Substitutions in a nanobody designed against MmpS5

The target was MmpS5 from Mycobacteriaceae: GPLGSDDPEPFDPKVVTYEIFGTPGAVVDINYLDLDARTQRVNDVTLPWSITLSTTAPSALAHIVAQGNADHIGCRIIVDGELRVESVSTGVNAQTYCIEKSA

The starting nanobody, numbered sequentially rather than by an antibody scheme, was: QVQLVESGGGLVQAGGSLRLSCAASGFTFKLSDMYWYRQAPGKEREWVAAISLSLALIEYADSVKGRFTISRDNAKNTVYLQMNSLKPEDTAVYYCYVYKSGDYWGQGTQVTVSA

Backbone model:
Amino acid sequence: GPLGSDDPEPFDPKVVTYEIFGTPGAVVDINYLDLDARTQRVNDVTLPWSITLSTTAPSALAHIVAQGNADHIGCRIIVDGELRVESVSTGVNAQTYCIEKSA
Amino acid sequence: QVQLVESGGGLVQAGGSLRLSCAASGFTFKLSDMYWYRQAPGKEREWVAAISLSLALIEYADSVKGRFTISRDNAKNTVYLQMNSLKPEDTAVYYCYVYKSGDYWGQGTQVTVSA
């Protein structure tokens, strides 16, 4: 039978993509927060790399760090198809990080 | 589905120029980094050039620096490789490449540089 028409509609999914780019073929270690604020670690990753996550929460903290043997290393956070933050680092064993506090 | 179609290859004498194009579809081109690779007979495929979506990184393999220029036209969903001062060692099949949750390659276009 029908439930009340006042039931709240679920949020459209929020889609967050993390991207790590830089010198092609470089090998890096990545640490990122999933959209439940749990730390995820991916080691020995060959650039380029990405992961796409989704949530029905109204907001989420998005944070990613990468470091490795790239001459150039960059990160991006894309939320619902829009670029929110990008950072590029250079140098030996460069580290890049990107944070979007209200993804 | 992701599609990449290269064109502009051909036969050219050493010292000459060619411009390669890669028409892209099936993904959001303006939010993608684009790459050129090449493969000579009997050799492994090697990276040639990269262009980031924001143009913050434009990089070239050492063997082509100063001679090749990568560019993009987001309105046409197309990445280009301008190849100048071509040498016989540039002879290869040239591939357009994108990474979007996986590796995607074009069919390639043959470039042949004669002495």

All structures and changes in binding described here came from computation, not experiment.

Trial 1 made Y97D in the binder's CDR3, and computed binding went down. Tyr97 had only grazed the target's Pro48, and aspartate made no lasting contact. Among other shifts, the binder's Tyr99 lost touch with the target's Trp49, so the large side chain at 97 may have supported its neighbours. The starting design remained the running best.

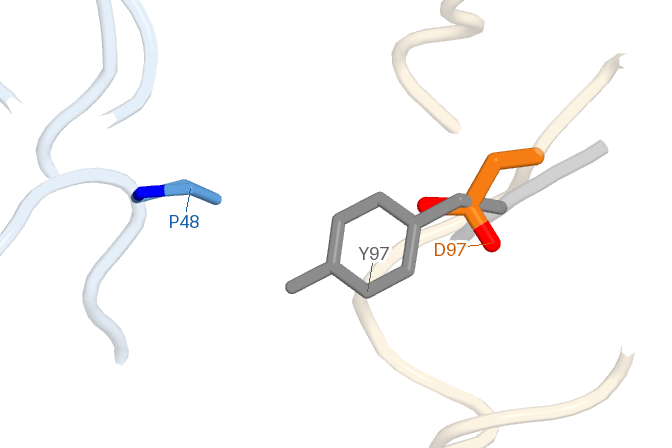
Y97D near the target's Pro48, with the old side chain in gray, the new one in orange and target residues in blue. Dashes in these pictures mark polar contacts in a single prediction; the description keeps to bonds found in a majority of the models.

Trial 2, L53V in CDR2, gave a predicted loss and was set aside. Both leucine and valine lay against the target's Arg76, so the contacts offered no clear explanation. Valine is shorter and branches nearer the backbone, and may have covered the arginine less well.

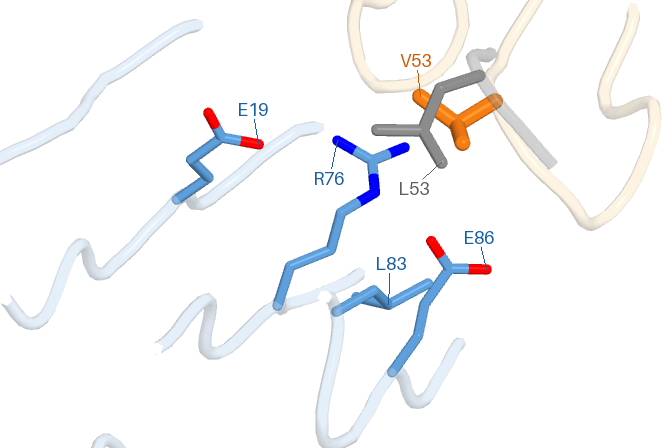
L53V with the target's Glu19, Arg76, Leu83 and Glu86.

In trial 3, I58T in CDR2 was predicted to impair binding severely, and was discarded. Ile58 had no steady contact with the target, yet the threonine variant could not be placed reliably. Perhaps isoleucine helped hold CDR2 in shape in a way the smaller, more polar threonine could not.

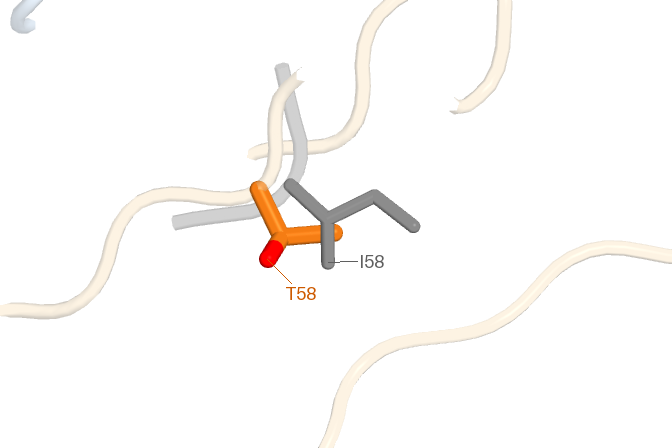
I58T, with no target residue close enough to be drawn.

Trial 4 introduced A56K in CDR2, for a predicted gain. Ala56 had scarcely reached Glu86 and Val88, both on a target strand. Lysine formed a salt bridge with Glu86 and rested against Val88, a pairing that probably suited its charged tip and hydrocarbon stem. The binder's Ser52 also met the target's Phe21, while its Glu59 traded a hydrogen bond to the target's His72 for one to the backbone of Thr23. Those shifts had also appeared in trial 1, making lysine's own contacts the likelier explanation. This became the running best.

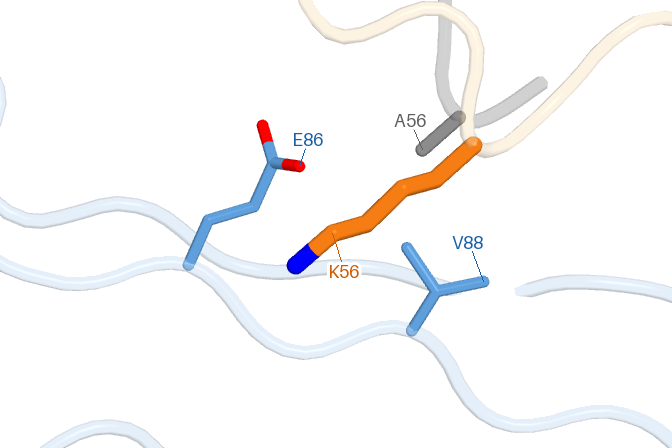
A56K with the target's Glu86 and Val88.

With S54T in CDR2, trial 5 left computed binding about the same. Threonine kept serine's hydrogen bond to the target's Glu86 and added packing against it, but the binder's Lys56 lost its salt bridge to that glutamate. The two effects may have cancelled, and Ser54 stayed.

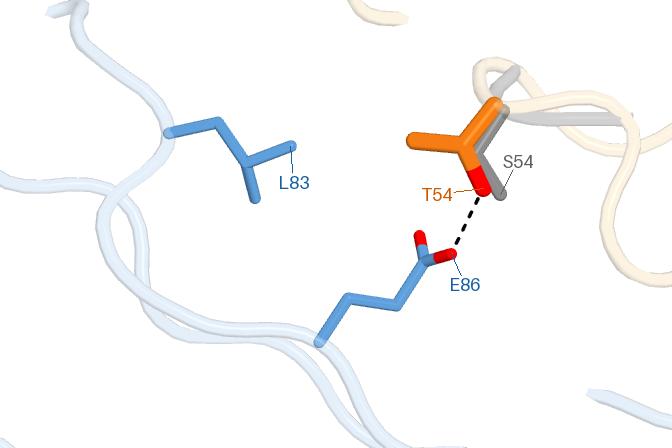
S54T with the target's Leu83 and Glu86.

Trial 6 tested D33E in CDR1, and computed binding fell sharply. Asp33 had formed a salt bridge with the target's Arg76 and touched Phe21, whereas glutamate left the binding position uncertain. The charge was unchanged, which suggested that the site had little room for an extra methylene group. Aspartate was kept.

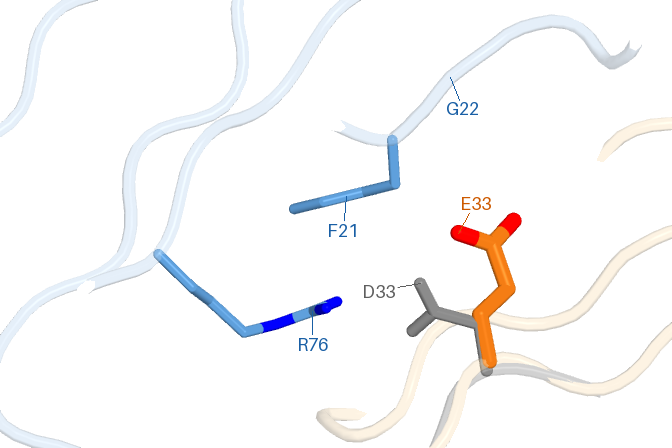
D33E laid onto the earlier design's pose, with the target's Phe21, Gly22 and Arg76.

Trial 7 combined K56G and I58T in CDR2 with S101N in CDR3, producing a large predicted loss. No dependable complex emerged, and none of the three was kept. Glycine removed the side chain that had engaged the target's Glu86 and Val88, while the binder's Ser101 had only brushed the target's Ser50. I58T had already been very damaging alone and might have accounted for the whole result.

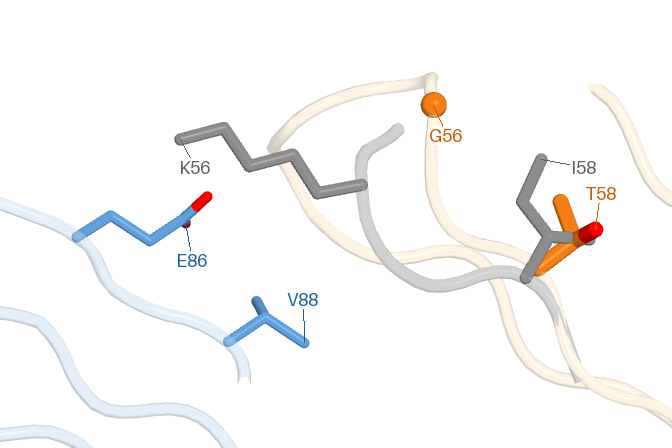
K56G and I58T laid onto the earlier design's pose, with the target's Glu86 and Val88.

The L53P variant of trial 8 was expected to be a much weaker binder and was dropped. Leu53 had leaned on the target's Arg76, but with proline the nanobody had no convincing placement. Proline lacks leucine's reach and restricts the backbone, so it may also have distorted CDR2.

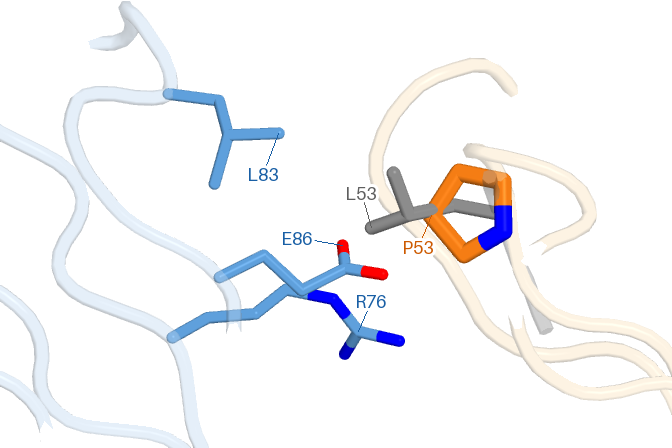
L53P with the target's Arg76, Leu83 and Glu86.

Trial 9 made E59P in CDR2, and computed binding went up. Glu59 had hydrogen-bonded to the target's loop residue Thr23 and lain against it and His72. Proline kept only the His72 contact, but the binder's Trp47 now touched the target's Thr23, and its Leu57 reached the target's Ile73. The salt bridge between the binder's Lys100 and the target's Glu19 disappeared. Nonpolar packing near His72 seemed to be worth more than the polar bonds given up, and this design became the running best.

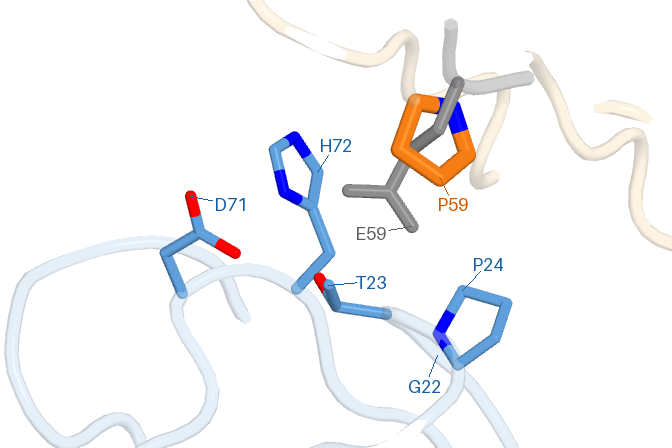
E59P with the target's Gly22, Thr23, Pro24, Asp71 and His72.

In trial 10, L53I and L57F in CDR2, together with Y99L in CDR3, were predicted to impair binding greatly. Ile53 still met the target's Arg76, and Leu99 kept tyrosine's contacts with the target's Pro48 and Trp49 while adding Ser50. Leu57, however, had nestled among the target's Phe21, His72, Ile73 and Val88, whereas phenylalanine touched only Gly22 and His72. The binder's Asp33 and Ser52 also lost the target's Phe21. A poorly fitting ring at 57 was a plausible cause, though no substitution was isolated. All were discarded.

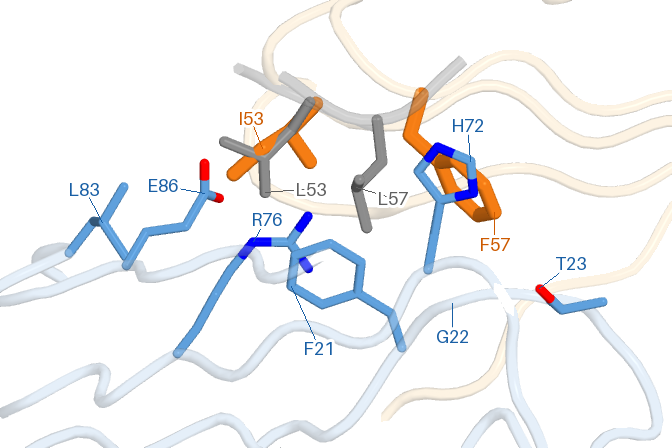
L57F and L53I with the target's Phe21, Gly22, Thr23, His72, Arg76, Leu83 and Glu86.

Trial 11, L57V alone, brought a large predicted loss. Valine still touched the target's Phe21, His72 and Val88 but no longer Ile73. The binder's Asp33 also came away from the target's Phe21, and its Pro59 from His72. Leucine's length and shape apparently helped seat the surrounding residues, and it was retained.

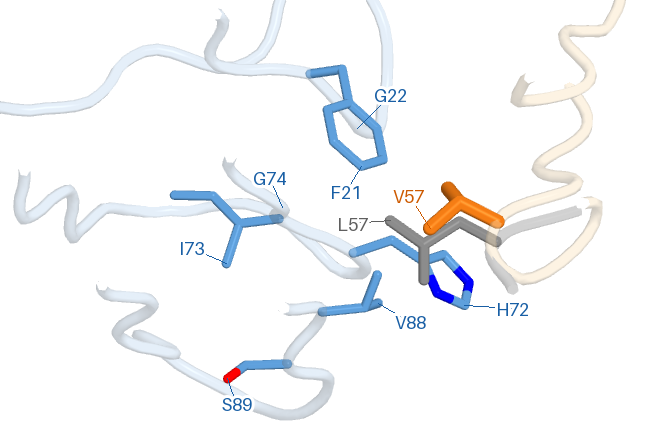
L57V with the target's Phe21, Gly22, His72, Ile73, Gly74, Val88 and Ser89.

Trial 12 joined L53I and P59E in CDR2 to K100Y in CDR3, and computed binding dropped steeply. Beforehand, Leu53 had contacted the target's Arg76, Pro59 its His72, and Lys100, faintly, its Glu19. The variant could not be positioned with confidence. P59E undid an earlier predicted gain, but the share of each substitution was unknown, and the running best stood.

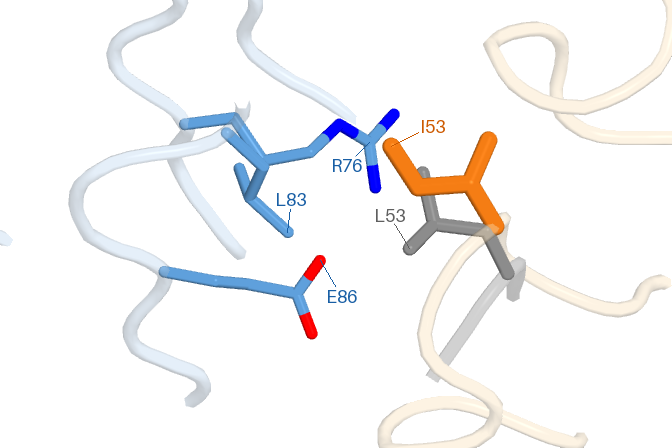
L53I with the target's Arg76, Leu83 and Glu86.

S54K, in trial 13, was predicted to impair binding heavily and was not kept. Serine had hydrogen-bonded to the target's Glu86, and lysine left no trustworthy model of the complex. Although a positive charge beside glutamate might look attractive, this position probably had room only for a small residue such as serine or threonine.

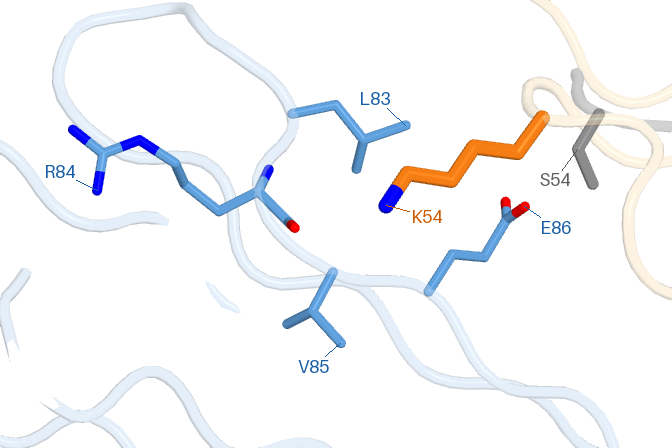
S54K with the target's Leu83, Arg84, Val85 and Glu86.

Trial 14 brought together P59L in CDR2 and Y97M and S101A in CDR3, and the result was expected to be a stronger binder. Leucine, like proline, sat against the target's His72. Met97 gave up tyrosine's faint contact with the target's Pro48, and Ala101 just reached its Ser50. The binder's Tyr35 gained the target's Pro48, and its Tyr99 the target's Ser50, while contacts with the target's Phe21, Thr23 and Ile73 were lost by the binder's Asp33, Trp47 and Leu57, respectively. This trial alone could not apportion the credit, and all three substitutions entered the running best.

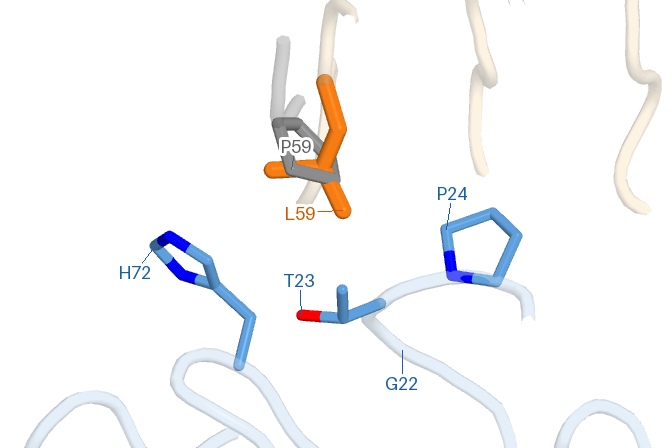
P59L with the target's Gly22, Thr23, Pro24 and His72.

For trial 15, Y35L in CDR1 with S52D and S54N in CDR2 gave a large predicted loss and was rejected. Tyr35 had lain against the target's Pro24 and Pro48, Ser52 had skimmed its Phe21 and Arg76, and Ser54 had hydrogen-bonded to its Glu86. The variant had no reliable binding position. Removing an aromatic ring from the prolines or enlarging either serine could have been responsible.

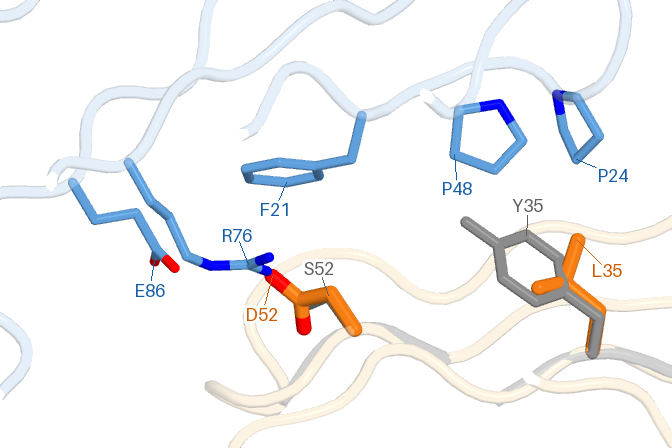
Y35L and S52D laid onto the earlier design's pose, with the target's Phe21, Pro24, Pro48, Arg76 and Glu86.

Trial 16 made A101N in CDR3, with essentially no change in computed binding. Asparagine formed a hydrogen bond to the target's Ser50, which alanine had only grazed. Such a bond may merely replace one to water, so it need not add affinity. Ala101 stayed.

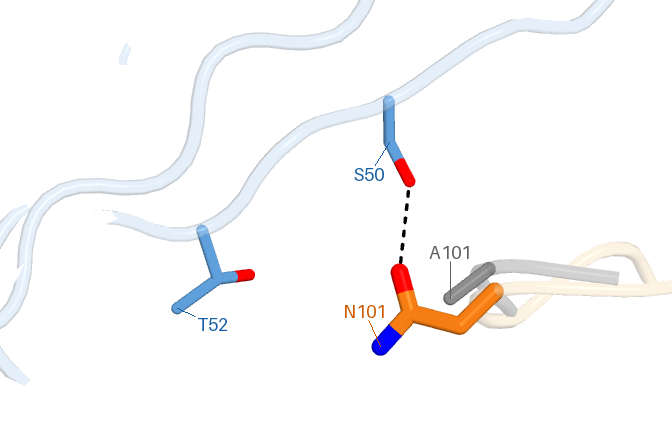
A101N with the target's Ser50 and Thr52.

In trial 17, A101S restored the original residue, and computed binding held about level. Serine, like alanine, made only glancing contact with the target's Ser50, and the running best was unchanged. This reversal suggested that the predicted gain in trial 14 came from P59L, Y97M or both.

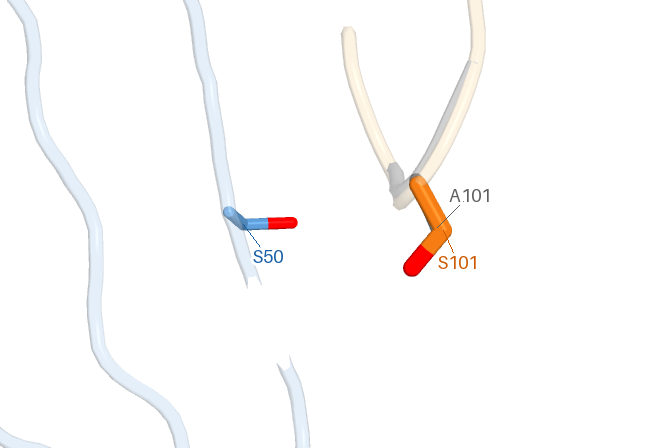
A101S with the target's Ser50.

Trial 18 tested L59N in CDR2, and computed binding went down. Leucine had rested against the target's His72, whereas asparagine only brushed Thr23, Asp71 and His72. The binder's Lys56 lost its salt bridge to the target's Glu86, its Leu57 shifted off the target's Val88 and gained Gly22, and its Tyr35 left the target's Pro48. As in trial 9, a nonpolar residue seemed to suit this position better, and Leu59 was kept.

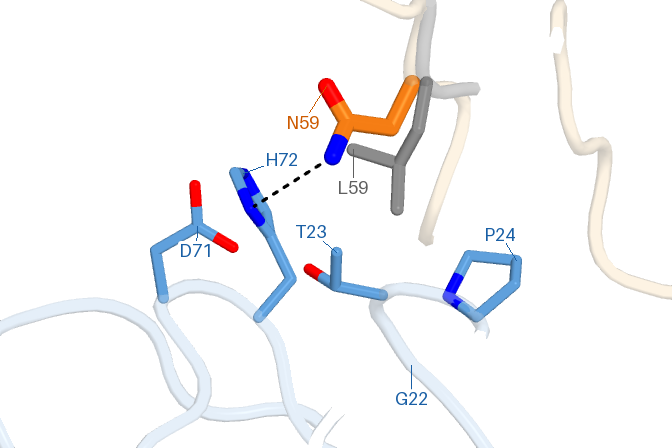
L59N with the target's Gly22, Thr23, Pro24, Asp71 and His72.

The best design overall was that of trial 14, which differed from the start by A56K, E59L, Y97M and S101A. Its interface was modelled with confidence, and it was expected to be a much stronger binder than the starting nanobody.

Its sequence was: QVQLVESGGGLVQAGGSLRLSCAASGFTFKLSDMYWYRQAPGKEREWVAAISLSLKLILYADSVKGRFTISRDNAKNTVYLQMNSLKPEDTAVYYCMVYKAGDYWGQGTQVTVSA

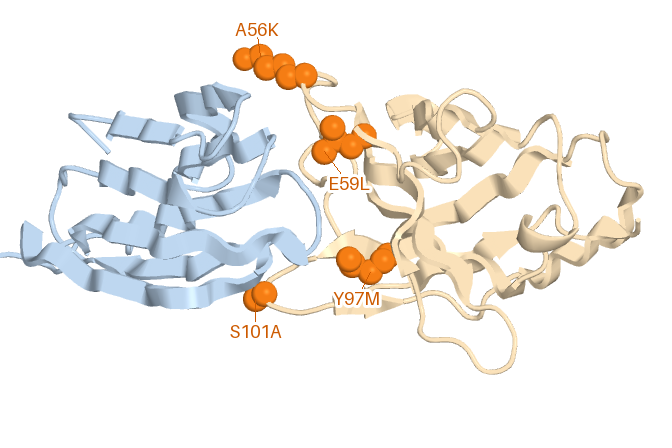
The whole final complex, with the target in pale blue, the binder in pale orange and the side chains that differ from the start as orange spheres.

Against MmpS5, the predictions favored a binder whose CDR2 fitted closely onto the target's strands. That meant leucine at 53 against the target's Arg76, a small hydroxyl-bearing residue at 54 for its Glu86, and lysine at 56 reaching its Glu86 and Val88. They also favored leucine at 57 among the target's Phe21, His72 and Val88, and a nonpolar residue, leucine or proline, at 59 against its His72. In CDR1, the short acidic Asp33 was preferred for the target's Arg76.

Aromatic binder residues completed the modelled interface, with Tyr35 on the target's Pro24 and Pro48, Trp47 on its Pro24, and Tyr99 on its Pro48, Trp49 and Ser50, although none was varied alone. Binder position 101 tolerated alanine, serine or asparagine, and the salt bridge from Lys100 appeared dispensable.

The predictions argued against lengthening the binder's Asp33, shortening Leu53 or Leu57, and putting proline at 53, lysine at 54, or glutamate or asparagine at 59. They also disfavored threonine at 58 and aspartate at 97, even though those positions hardly met the target. Overall, they favored side chains of the right length and shape over ones that simply offered another charge or hydrogen bond.